Design review of a minibinder against a Chryseobacterium group DUF4468 domain-containing protein

Target sequence: MKKLLLLVFLVIMTTAFGQEKMKIVAGSLGVLKDQTEVNVEVKFENVLFMKENITEAQYLENRKKQVIENPKRGEEAWKKWIEEWEKYKKEYYVDYFAKGLNKTYKNISFKKDAAAKYTLLVETNWIFPGWHAGITAMTAEITGKIKLVETDNPSTVLAEIELKKFDKFVQNEEFVMEYGRIASAYESVGRYLGREIKKSLK

Starting binder, 77 residues: GPSEAEVKALFKIVVKAIFNNSEDGIEDMKKAFKKLIKFYREDPSEETFQKYLAILKESLDADSAEYVMQTLKKKAA

Computed backbone of the complex, before any changes:
Amino acid sequence: MKKLLLLVFLVIMTTAFGQEKMKIVAGSLGVLKDQTEVNVEVKFENVLFMKENITEAQYLENRKKQVIENPKRGEEAWKKWIEEWEKYKKEYYVDYFAKGLNKTYKNISFKKDAAAKYTLLVETNWIFPGWHAGITAMTAEITGKIKLVETDNPSTVLAEIELKKFDKFVQNEEFVMEYGRIASAYESVGRYLGREIKKSLK
Amino acid sequence: GPSEAEVKALFKIVVKAIFNNSEDGIEDMKKAFKKLIKFYREDPSEETFQKYLAILKESLDADSAEYVMQTLKKKAA
């Protein structure tokens, strides 16, 4: 515990220098000023993984080999792992993104499947899943962009925001697995975006 | 000094723990890392650092390998 806390502290110190993680590169968030509800969405298409920029399929094949060290015993572990991976992609990443937003900008209810005029859409481009080995760990990191779009006409992009290597350092057990660490990174994106909305709508 | 084979075997245990997210591997990881700390403390040269880093890079991305080595170096100091 104490050694893990020291290591955690050192990682936190290094990530504090990433203040330019989120930048509006086109448009503005101004239309949100009079909204009480905004839809949220996370796209997980053509995401590249690791420093090698491998495809999700290739990443999953590598992870399968790593999880199944003994094929007779490892198959159950892999079945559970891939079920959780798909469940996080489908359901939890957007929930964590919304959680971060709602925690930091309280004037708007951000939720998935909302009948709202505008949608905040996260388009993930790259993921480093991190790792956890008990007494030492590295955070997950995500890169991508957020688009503010009209829900009924999503080709209408009202704002575009660049995301550079978003992460969140956490110490609890729910983030031991990479999909949990990635979910925490989406929560961080939400928290930063909520602050950016607050700044933009002053 | 430790043989190259012994060092590689210990790093294999560390790499396995990194990819195995279970409590079962934590004790083996602690033991292996303690031995590696001791070995590095006995010869903390840049040559040893790069040799150990190269071993880790056979199984880990460069950032992860560097992070493990920086942790090892710090604990050996």

The site centred on a largely hydrophobic target loop running from Trp131 to Met138, with charged target residues such as Lys51, Arg63 and Glu178 around it. The starting binder met it with helices 1, 2 and 4 and the loop after helix 1.

All structures and outcomes here were computed, and none reflects a measured affinity. Each round made one substitution in the working design, meaning the best binder so far, and only improvements were carried forward.

1. Binder Asn21, in the loop after helix 1, was changed to Gly. The asparagine had rested against target Met177 and hydrogen-bonded to target Glu178. Summary for Asn21 to Gly: a neutral change in predicted binding, so Asn21 stayed. Glycine only grazed target His132, and binder Phe19 lost contact with target Gln66. However, binder Ser22 gained packing and a backbone hydrogen bond with target His132, and binder Glu23 formed a salt bridge with target Arg73, which may have offset the losses.

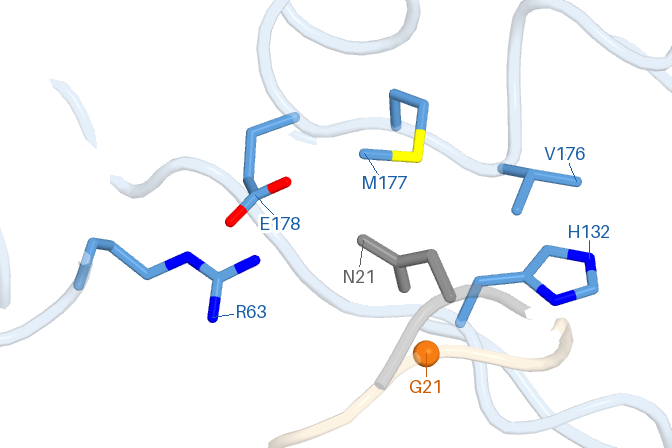
Asn21 to Gly, with the old side chain in gray, the new residue in orange and target residues including His132, Met177 and Glu178 in blue. Here and below, any dashes link polar atoms that lie close in one sampled model; a bond that most other predictions lack is treated as absent in the text.

2. Binder Asp61, a loop residue in light contact with target Met50, Lys51, Glu52 and Phe128, became Asn. According to the structural model, this greatly decreased binding. The variant could not be placed reliably on the target. Since Asn is nearly the same size as Asp, the lost negative charge near target Lys51 was a plausible cause.

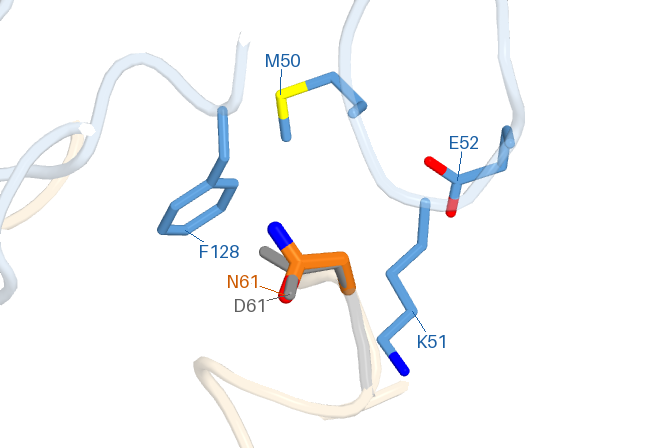
Asp61 to Asn, laid onto the earlier pose beside target Met50, Lys51, Glu52 and Phe128.

3. Binder Lys16, on helix 1 and without a consistent target contact, became Asn. As I read the prediction, this was a non-event for binding, and it was not kept. Asn16 brushed target Asn70, while binder Asn21 traded its hydrogen bond with target Glu178 for one with the backbone of target Val176, apparently an even exchange.

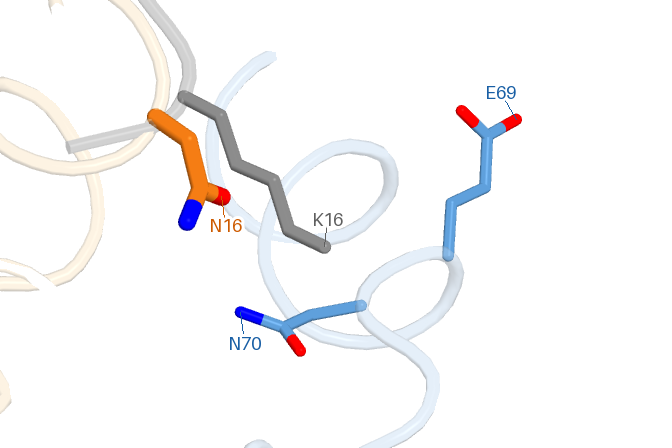
Lys16 to Asn, with target Glu69 and Asn70.

4. Binder Tyr67, which lay against target Trp131 and Met138 from helix 4, became Leu. Summary for Tyr67 to Leu: a large predicted setback. No dependable binding pose emerged. Leucine is hydrophobic but shorter and has no polar tip, so the position may have needed more reach or a hydrogen-bonding group.

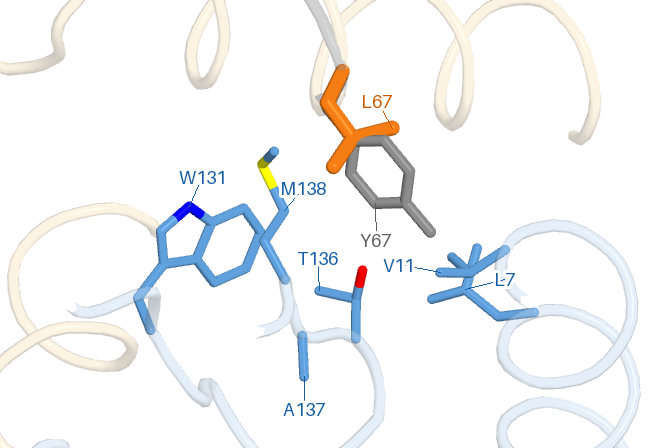
Tyr67 to Leu, laid onto the earlier pose near target Trp131, Thr136, Ala137 and Met138.

5. Binder Ser64, on helix 4, became Ile. The serine had both touched and hydrogen-bonded to target Trp131. According to the structural model, Ser64 to Ile decreased binding. The new contacts were uncertain, but a branched hydrocarbon cannot make that hydrogen bond and probably crowded the indole ring.

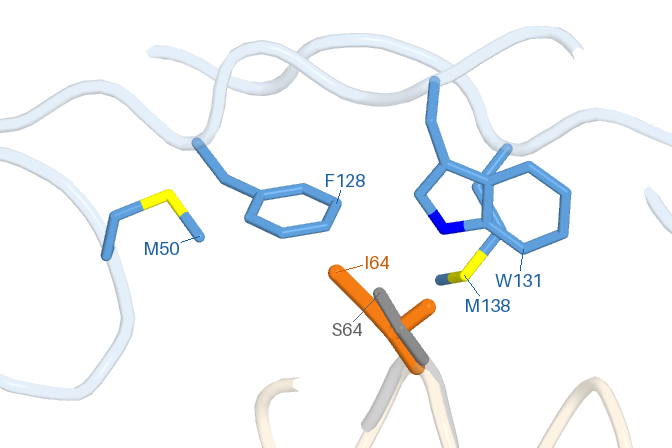
Ser64 to Ile, laid onto the earlier pose among target Met50, Phe128, Trp131 and Met138.

6. Binder Asp61, at the edge of target Lys51 and its neighbours, became Ser. The way I see it, this was a loss for predicted binding. The binder's placement was left in doubt. Serine cost less than asparagine had, but both removed the carboxylate, suggesting a role for it in attracting the lysine or organising the binder's own loop.

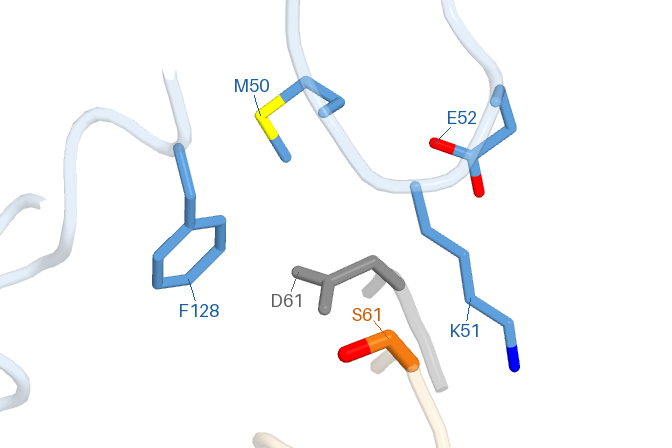
Asp61 to Ser, with target Met50, Lys51, Glu52 and Phe128.

7. Binder Lys75, near the end of helix 4 and with no regular partner on the target, became Trp. Summary for Lys75 to Trp: a major setback in computed binding. The model gave no trustworthy arrangement of the complex, and the contacts did not explain the result.

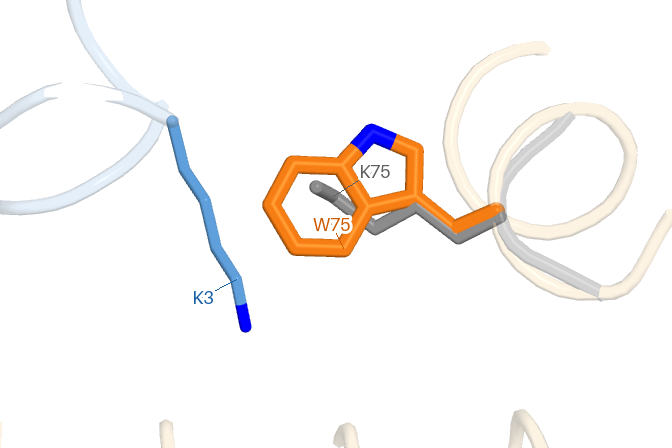
Lys75 to Trp, laid onto the earlier pose near target Lys3.

8. Binder Ala17, on helix 1 and just reaching target His132 and Ala133, became Leu. According to the structural model, this decreased binding. The resulting pose was unreliable. Leucine may have been too long for the space beside the target loop.

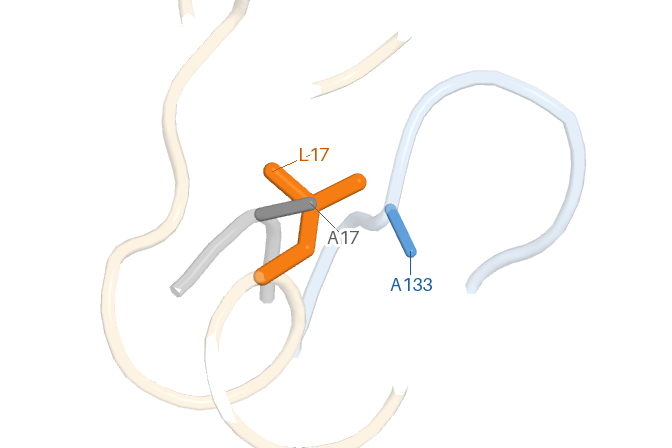
Ala17 to Leu, with target Ala133.

9. Binder Ile18, which leaned on target Trp131 from helix 1, became Trp. To my eye, this was a heavy loss for modelled binding. The variant found no convincing fit. A second bulky indole probably could not occupy the space that isoleucine had filled against the target's tryptophan.

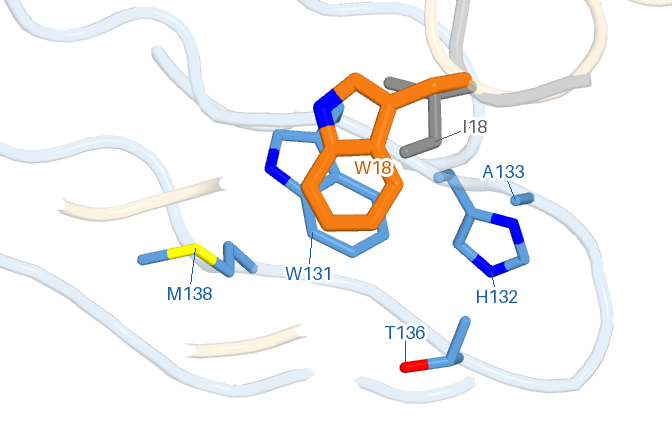
Ile18 to Trp, laid onto the earlier pose near target Trp131, His132, Ala133 and Met138.

10. Binder Ser64, the hydrogen-bond partner of target Trp131, became Tyr. Summary for Ser64 to Tyr: a large predicted setback. Its contacts could not be assigned with confidence. Tyrosine has a hydroxyl but holds it much farther from the backbone; together with the isoleucine result, this suggested room for only a small residue.

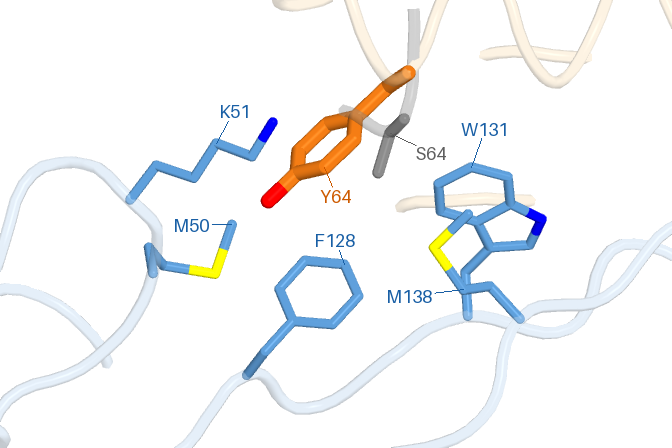
Ser64 to Tyr, with target Met50, Lys51, Phe128, Trp131 and Met138.

11. Binder Tyr67, in contact with target Trp131 and Met138, became Arg. According to the structural model, Tyr67 to Arg greatly increased binding, and the variant became the working design. Arginine kept both contacts and added a hydrogen bond to the backbone of target Ala137. Its long chain likely supplied the packing while its guanidinium group donated to a backbone carbonyl, a combination leucine could not offer.

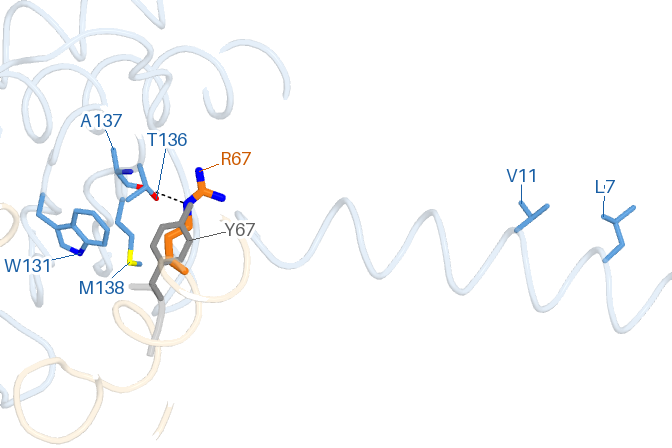
Tyr67 to Arg, with target Trp131, Thr136, Ala137 and Met138.

12. Binder Phe33, on helix 2 and against target Ile135 in the new working design, became Ala. As I read it, this was a loss for predicted binding. Alanine still touched Ile135, but a methyl group presumably buried less of that hydrophobic side chain and may have given the binder's core less support.

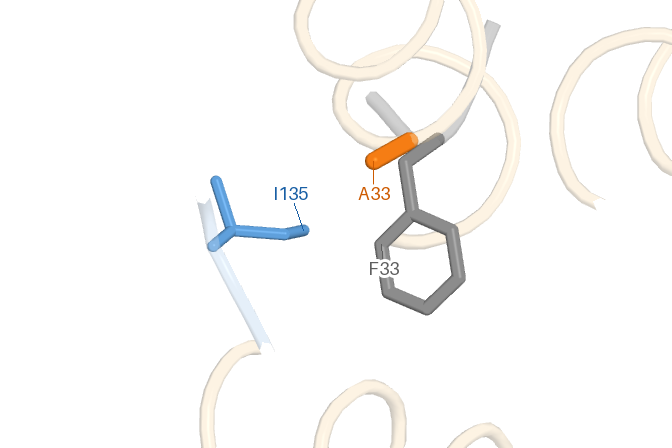
Phe33 to Ala, with target Ile135.

13. Binder Arg67, which lay along target Trp131 and Met138 and bonded to the Ala137 backbone, became Glu. Summary for Arg67 to Glu: a severe setback in modelled binding. No well-defined complex resulted. Glutamate is shorter and, when charged, cannot donate a hydrogen bond, so it probably suited neither the backbone carbonyl nor the hydrophobic surroundings.

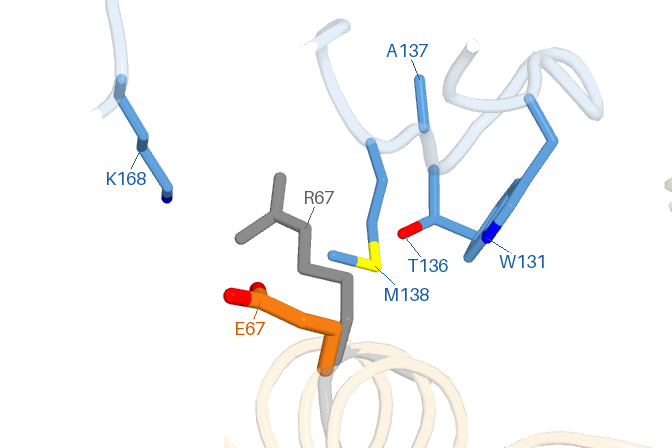
Arg67 to Glu, laid onto the earlier pose near target Trp131, Ala137, Met138 and Lys168.

14. Binder Asp63, on helix 4, became Asn. The aspartate had sat against target Lys51 in a salt bridge. According to the structural model, Asp63 to Asn sharply decreased binding. Asparagine lost Lys51 and only skimmed target Met138. With the shape almost unchanged, the missing charge was the likely reason.

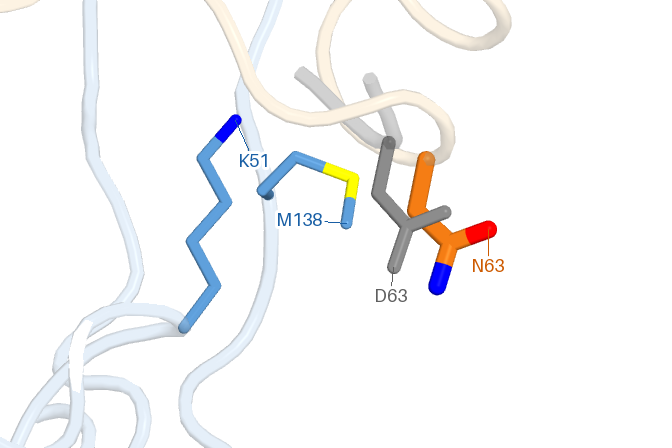
Asp63 to Asn, with target Lys51 and Met138.

15. Binder Ala17, which had no persistent target contact in this working design, became Val. The way I see it, this was a gain for predicted binding, and it was carried forward alongside Arg67. Valine settled against target Ala133. Elsewhere, the backbone of binder Asn20 gained a hydrogen bond to target Arg63, and binder Asp24 formed a salt bridge with target Arg73. Valine seemed to fill a gap too wide for alanine and too tight for leucine, although leucine had been tried before Arg67 was present.

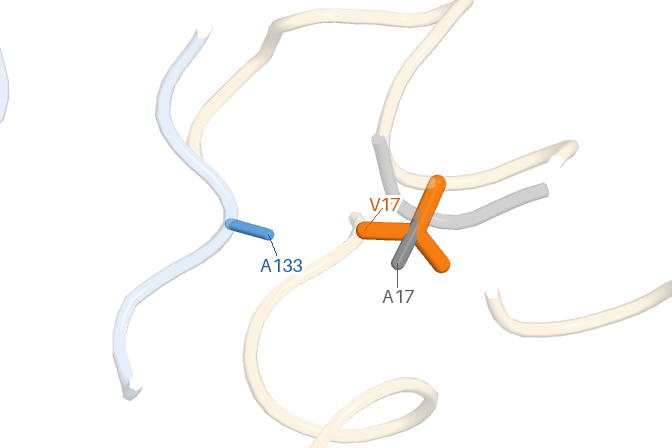
Ala17 to Val, with target Ala133.

16. Binder Arg67, still engaging target Trp131, Ala137 and Met138, became Pro. Summary for Arg67 to Pro: a large computed setback. The model could not settle on a pose. Proline lacks arginine's reach and hydrogen-bond donors, and it probably also distorted helix 4.

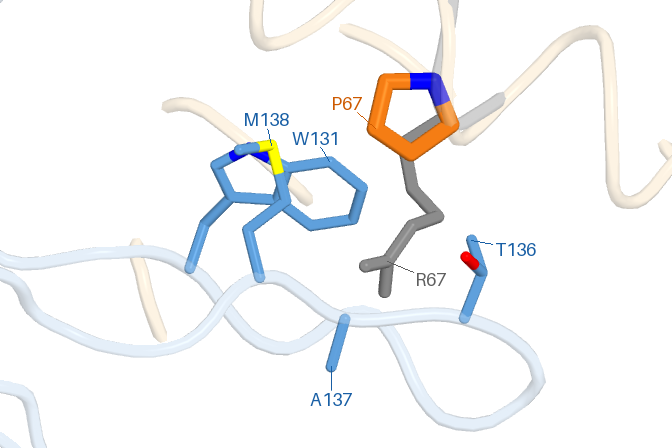
Arg67 to Pro, laid onto the earlier pose beside target Trp131, Thr136, Ala137 and Met138.

17. Binder Gln50, on helix 3 and without lasting contact with the target, became Glu. According to the structural model, this left binding essentially unaffected, so Gln50 stayed. Glutamate found no stable partner either, as might be expected outside the interface.

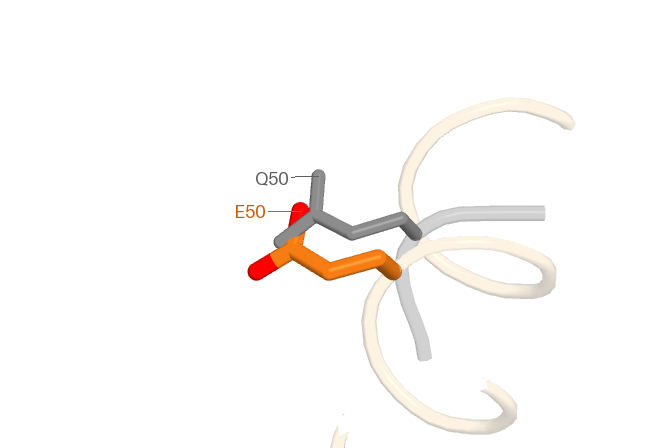
Gln50 to Glu, with no target residue close enough to be drawn.

The best design of the series came from round 15. It carried Tyr67 to Arg and Ala17 to Val, ranked far above the start, and had a confidently predicted interface.

Final binder: GPSEAEVKALFKIVVKVIFNNSEDGIEDMKKAFKKLIKFYREDPSEETFQKYLAILKESLDADSAERVMQTLKKKAA

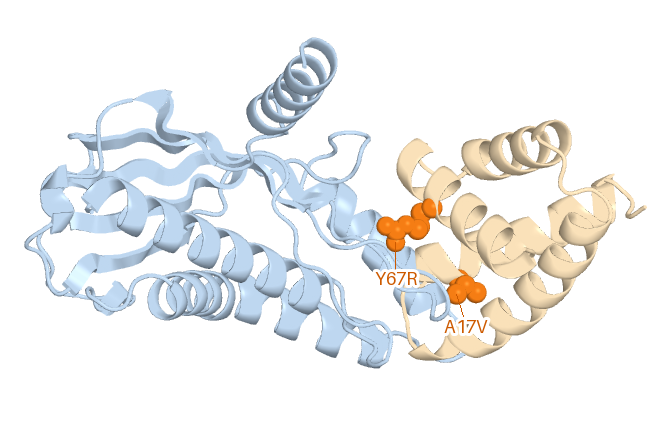
The final complex, with the target in pale blue, the binder in pale orange and the substituted Val17 and Arg67 side chains as orange spheres.

The predictions favored a binder that surrounded target Trp131 with Ile18, Ser64, Arg67 and Val68. Position 18 did better with an aliphatic side chain than a large aromatic one, and position 64 with a small hydrogen-bonding one. Position 67 did best with a long donor able to lie along target Met138 and reach the Ala137 backbone. Along the same target loop, Ala133 was best matched by a compact branched residue at binder position 17, and Ile135 by a large hydrophobic one at position 33.

Near target Lys51, the predictions favored negative charge at binder positions 61 and 63. Binder residues 19 to 24 added a largely polar rim against target Arg63, Asn70, Arg73, Glu178 and Arg181, though only position 21 was varied there. The changes to avoid, on these predictions, were neutralising either of those two aspartates, shrinking Phe33, adding bulk at 18 or 64, extending 17 to Leu, placing Leu, Glu or Pro at 67 and, for reasons that stayed unclear, placing Trp at 75.